Interviewer: The target is a DUF2732 domain-containing protein from Enterobacteriaceae.

Its sequence: MRKTAIHSPARSGDEVTLLLAEARNNERLRCAGAVSARLDTLASFIASQRLDWSDAAELLRQEATHIDNQALELH

The starting minibinder: MLELLIKFNRAFEKAIKAAQKGDEKKKDRIIRRATRNISKEMKEDVKKASPKEKDAIEFLAKAIVLLWGLVDEDLAKLAEKLLDRAINN

Structure prediction before any mutation:
């Protein structure tokens, strides 16, 4: 009756919960890496345009809402 | 502001890499050290800030806390307390 060890009996719910948590953590880290790359781009833009505190904060606020603005830079 | 953003992002990248490697001690050290350094700078910046500049500093602090939360939720809560104290005390 060794099939129960493979079936993960008493702790299968806890094991699934841990696997889902690990997957969410890995996805969060992938997202964090993408955000870090975007911040590097934004920092370069802030430096090149000499933006002040207020303008830089507004740019950060608009990050998720206006992705297309970066693709349509007419400057 | 640019200096704070760059300082944070350098630490952010390193903390992400440490977390991906499972090096929890290094991740913890990077986040705590960067947050403390940023907290000190924000405290000084707030002393000289106009109301509009203080609003920008507060937004950056909230953004940093949210971004740390992608790496370590418990340390992000600690960072929130430290940065709030620096700006409002």

All structures and all effects on binding are computed, not measured.

What does I57F do in the binder's third helix?

Designer: Predicted affinity decreases. The isoleucine rests against target W53, but the phenylalanine variant cannot be placed reliably on the target, so its contacts offer no explanation. I57 stays.

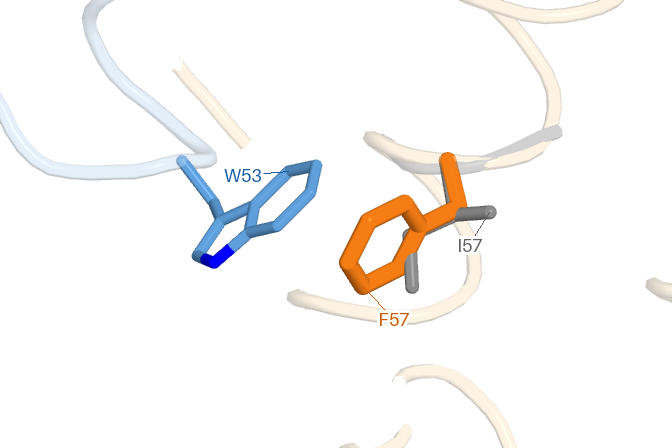
I57F near target W53, with the variant laid onto the earlier design's pose, the old side chain gray, the new one orange and the target's residues blue. These views use one predicted model apiece and draw its polar contacts as dashes; only those that persist from model to model count as bonds in the text.

Interviewer: And L4Y, in the first helix?

Designer: It is predicted to be harmless. Leucine and tyrosine both lie against target W53, and the aromatic ring apparently adds little to that contact. Without a gain, the working design keeps L4.

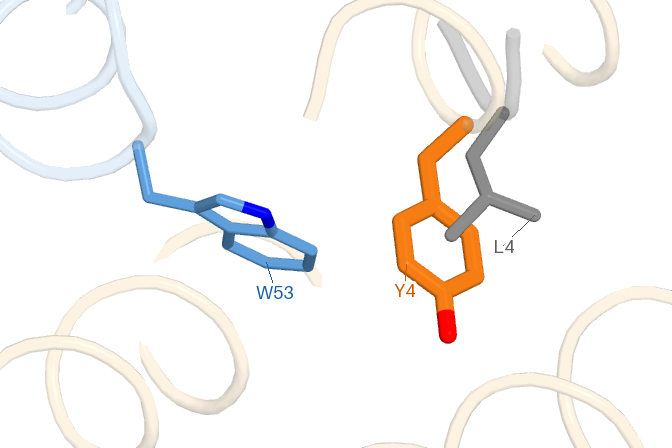
L4Y beside target W53.

Interviewer: What about E13K, further along that helix?

Designer: Predicted binding is stronger. The glutamate only grazes target S36, whereas the lysine forms a salt bridge with target D40. Pairing opposite charges probably explains the gain, which comes even though binder F12 loses contact with target V35. E13K enters the working design.

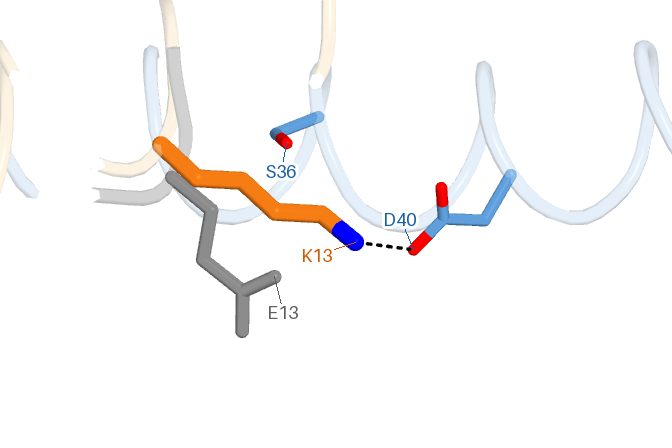
E13K with target S36 and D40.

Interviewer: How does F12M fare next door?

Designer: It gives a predicted loss. The phenylalanine covers target A32 and S36, while methionine keeps only A32. Binder Q20 also loses target L29, and binder L70 loses target R28. A broad, rigid ring may sit better over these small residues than a flexible chain does. F12 stays.

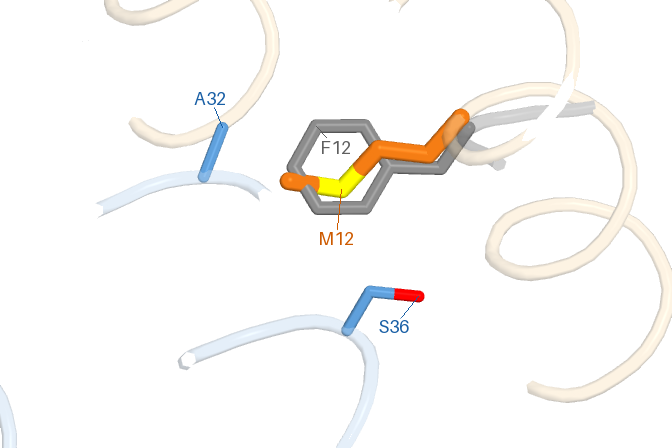
F12M with target A32 and S36.

Interviewer: What happens with D45I, in the second helix?

Designer: Predicted affinity is about the same. The aspartate hardly reaches target W53, and isoleucine settles against it. An added hydrophobic contact does not necessarily improve a design, and this mutation is left out.

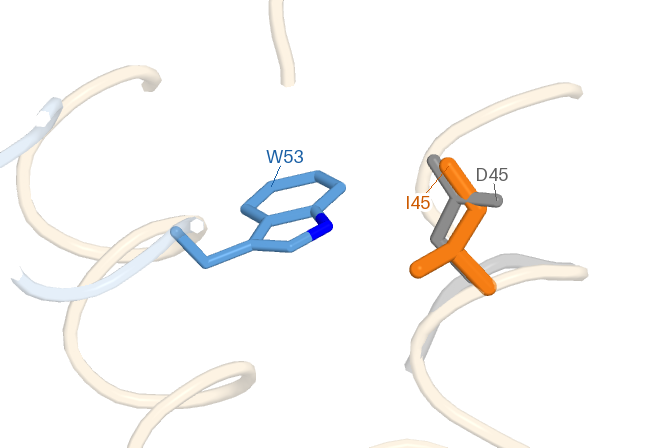
D45I near target W53.

Interviewer: And L70I, in the third helix?

Designer: It is predicted to diminish binding. Both side chains contact target R28 and A32, and the variant adds a backbone hydrogen bond to R28, so the contacts don't account for the loss. The working design keeps L70.

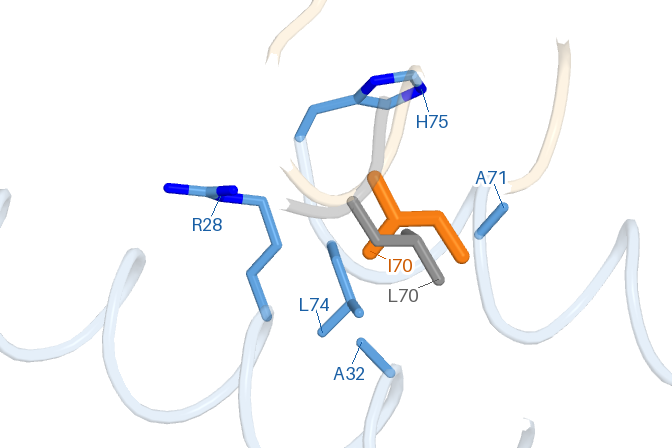
L70I among target R28, A32, A71, L74 and H75.

Interviewer: What does N9K do in the first helix?

Designer: Predicted binding is weaker. The asparagine hydrogen-bonds to the backbone and side chain of target S36, and to target D40. Lysine trades those bonds for a salt bridge with D40 and lies along target L39 and A43, while binder F12 regains target V35. The short amide's hydrogen bonds seem to be worth more here than another charge pair, and N9 stays.

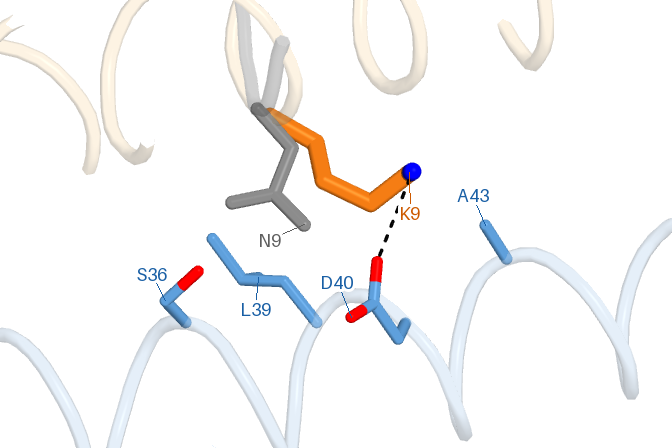
N9K with target S36, L39, D40 and A43.

Interviewer: What about F59A, in the third helix?

Designer: Predicted affinity increases. The phenylalanine lies against target L60 and R61, and the alanine against target A57 and R61. Around it, binder D55 gains a salt bridge with target R61, binder L60 meets the target's own L60, and binder L66 reaches target A64. Removing the ring may let this helix settle closer. F59A joins E13K in the working design.

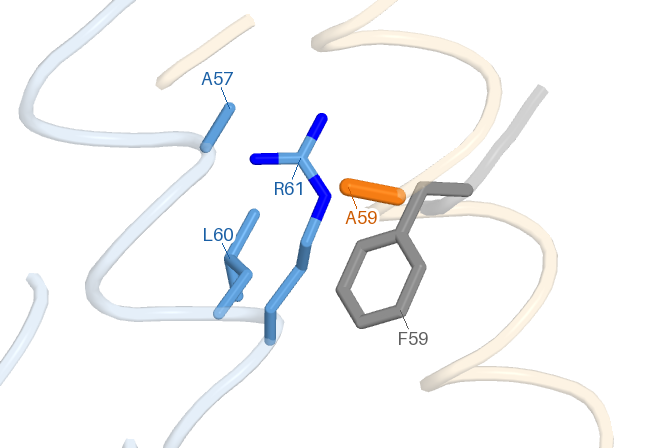
F59A with target A57, L60 and R61.

Interviewer: And K13D, back in the first helix?

Designer: That brings a large predicted loss. The salt bridge to target D40 disappears, and aspartate merely brushes target S36. New contacts from binder F12 to target V35 and from binder L66 to target I67 don't compensate. Both acidic residues tried here do worse than lysine, which suggests that D40 favors a positive neighbor. K13 stays.

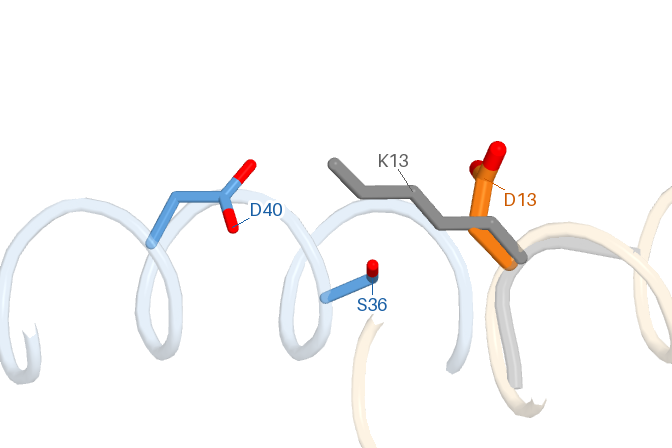
K13D with target S36 and D40.

Interviewer: How does I57Y fare in the third helix?

Designer: Predicted binding is essentially unchanged. Tyrosine keeps the contact with target W53, while binder A59 gains target L60 and binder M1 loses target A56. Ring size alone is therefore unlikely to explain the phenylalanine result, although that mutation was made in a different working design. I57 is retained.

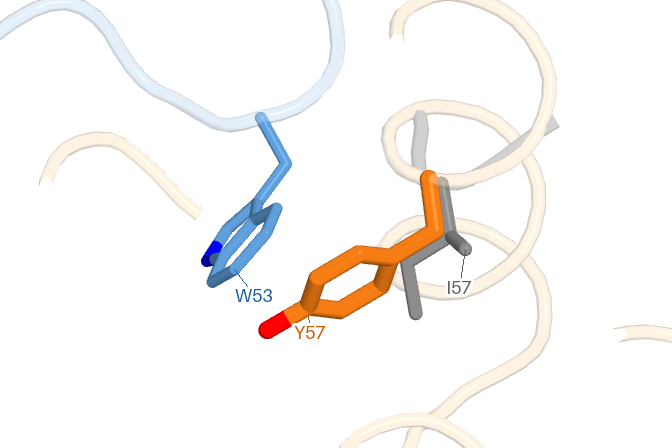
I57Y beside target W53.

Interviewer: What happens with L67A, in the same helix?

Designer: Predicted binding is much stronger. The leucine presses on target V35 and I67, which alanine scarcely reaches. Its neighbors take over, with binder F12 meeting target V35 and binder L66 meeting target I67. Binder A56 also gains target A57. The leucine may have been propping the surfaces apart despite making contacts of its own. L67A is carried forward.

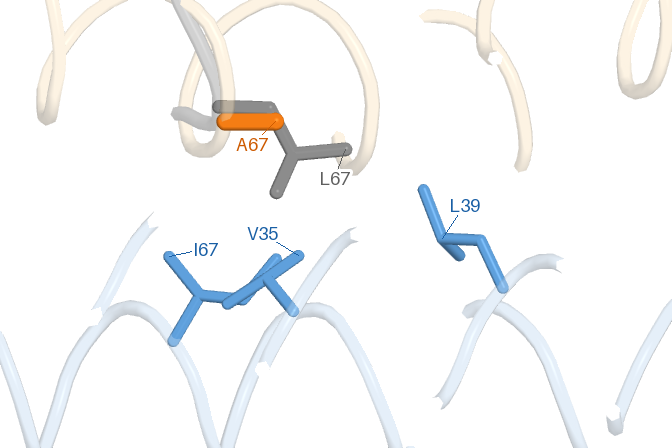
L67A with target V35, L39 and I67.

Interviewer: And V71Y, a turn further along?

Designer: It is predicted to be harmful. Tyrosine keeps the valine's contact with target L29 and adds target A32. Binder K52 and L66 gain target W53 and D68, respectively, but binder M1, A19 and L70 lose target A56, L29 and R28. The larger ring may shift the binder into a poorer fit. V71 stays.

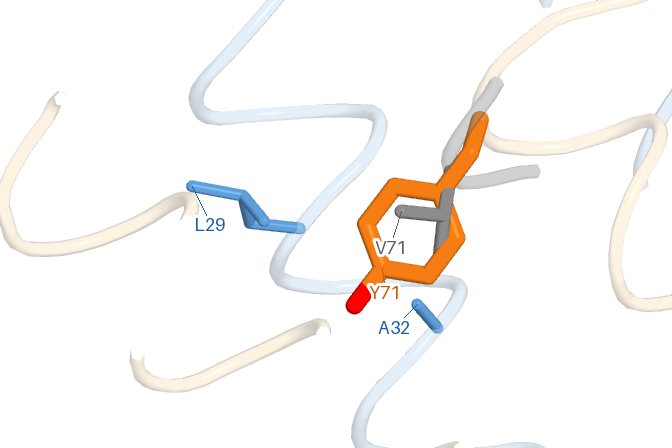
V71Y with target L29 and A32.

Interviewer: What does A63V do in the middle of that helix?

Designer: Predicted affinity holds about level. The alanine only skims target L60, A64 and I67, whereas valine fits against target L39, L60, E63 and A64. There seems to be room for the larger side chain but little reward for filling it, and the working design keeps A63.

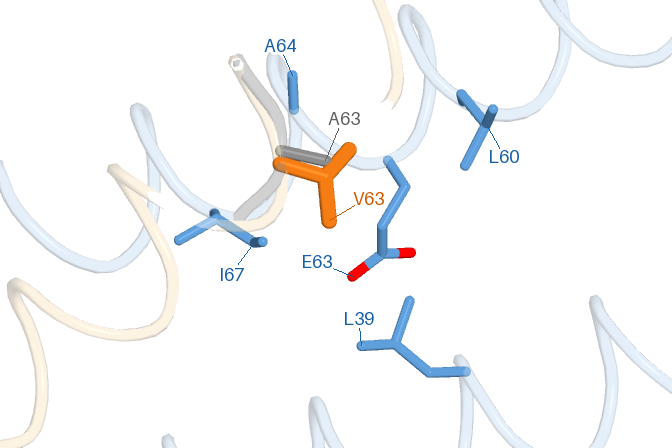
A63V among target L39, L60, E63, A64 and I67.

Interviewer: What about the binder's A56F, also in the third helix?

Designer: It is predicted to be neutral. The ring keeps target W53 and A57 and adds target A56 and L60. Nearby gains include a salt bridge from binder K52 to target D52, but binder M1 loses target A56 and L60, and binder A59 loses target R61. The ring appears largely to take over surface that methionine already covers. It is not adopted.

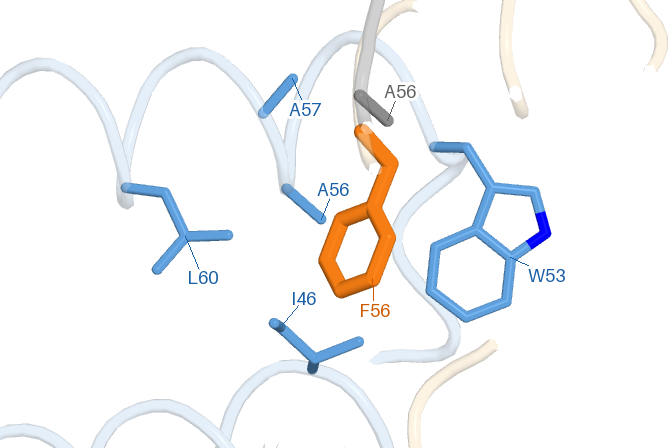
Binder A56F among target I46, W53, A56, A57 and L60.

Interviewer: And M1W, in the loop at the binder's start?

Designer: Predicted affinity decreases sharply. Tryptophan touches target W53, A56 and L60, as methionine does, and adds target I46, while binder A56 loses target A57. Those changes hardly explain so large a drop, though a flexible side chain may fit this spot better than a bulky, rigid one. M1 stays.

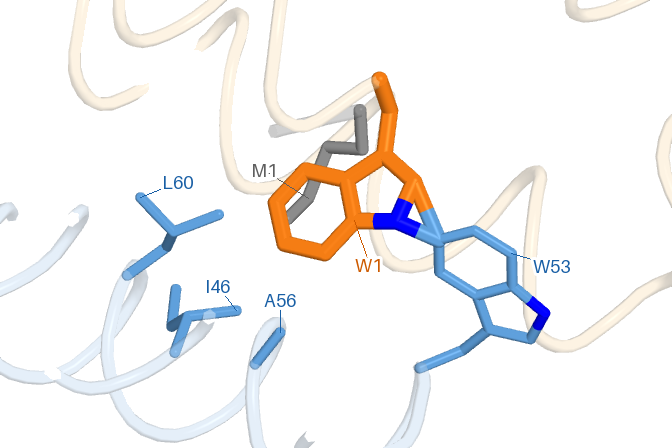
M1W with target I46, W53, A56 and L60.

Interviewer: What does L70I do in the current working design?

Designer: This time it is predicted to be harmless. Isoleucine keeps target R28, A32 and I67 and exchanges target A71 for C31, while binder L66 gains target D68. The same mutation gives a predicted loss before F59A and L67A are present, so its effect may depend on how the third helix sits. With no gain, L70 remains.

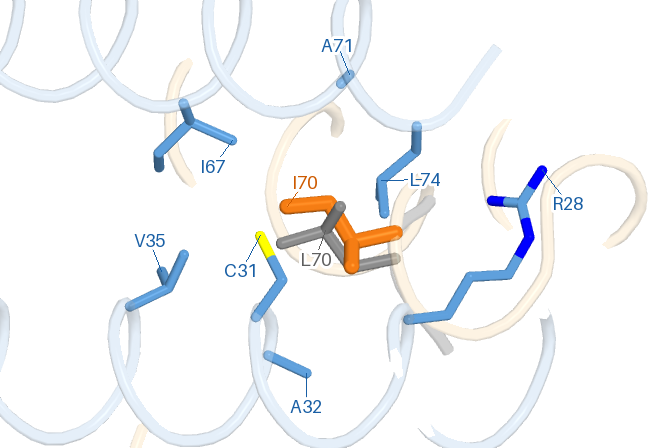
L70I among target R28, C31, A32, V35, I67, A71 and L74.

Interviewer: How does F12V fare in the first helix?

Designer: Predicted binding weakens. Phenylalanine spans target A32, V35 and S36, while valine makes only glancing contact with A32 and S36. Binder L70 gains target C31, but binder Q20 loses target L29. Together with the methionine result, this suggests that the position needs the ring's breadth. F12 is kept.

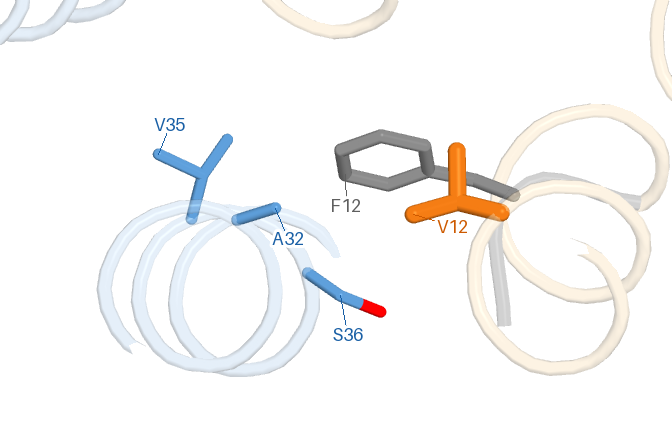
F12V with target A32, V35 and S36.

Interviewer: And Q20S, later in that helix?

Designer: There is no appreciable predicted change. Glutamine leans on target L29, and the shorter serine nearly loses touch with it, so that contact seems to contribute little. The working design keeps Q20.

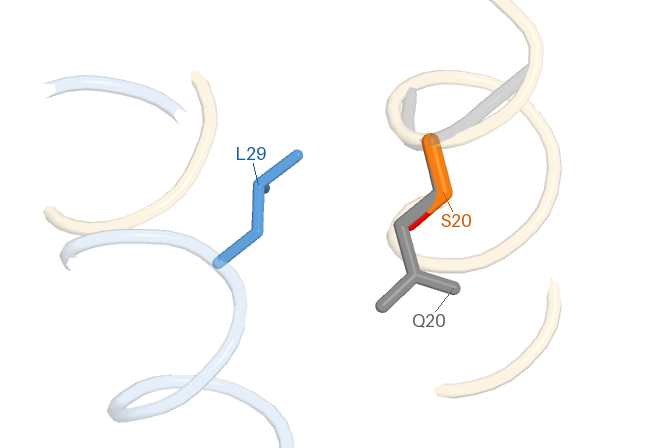
Q20S near target L29.

Interviewer: Which design is best overall?

Designer: The one carrying E13K, F59A and L67A, whose predicted binding is much stronger than that of the start and whose interface is modelled with confidence.

Its sequence: MLELLIKFNRAFKKAIKAAQKGDEKKKDRIIRRATRNISKEMKEDVKKASPKEKDAIEALAKAIVLAWGLVDEDLAKLAEKLLDRAINN

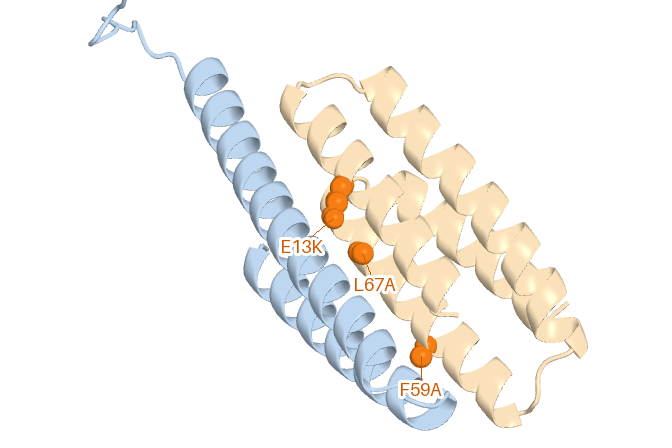
The whole final complex, with the target pale blue, the binder pale orange and the side chains that differ from the start as orange spheres.

Interviewer: What does this target want from a binder?

Designer: The predictions favor two helices lying closely along the target's helices, with a mostly hydrophobic face and a few well-placed polar groups. On the binder's first helix, they favor asparagine at 9 to hydrogen-bond with target S36 and D40, phenylalanine at 12 to cover target A32, V35 and S36, and lysine at 13 to pair with target D40. Binder L2, L5 and F8 cover the patch formed by target L39, A43, I46 and A47, and methionine suits position 1 beside target W53.

On the third helix, they favor alanine at 59 and 67, probably because small side chains there let binder D55 pair with target R61 and let binder L60 and L66 reach the surface. Binder L70 and V71 supply aliphatic contacts around target R28 and L29.

The predictions argue against an acid at binder position 13, tryptophan at 1, lysine at 9, methionine or valine at 12, and tyrosine at 71. Extra hydrophobic contact at 45, 56 or 63 brings no predicted gain, so a side chain is best judged by how the whole interface fits around it.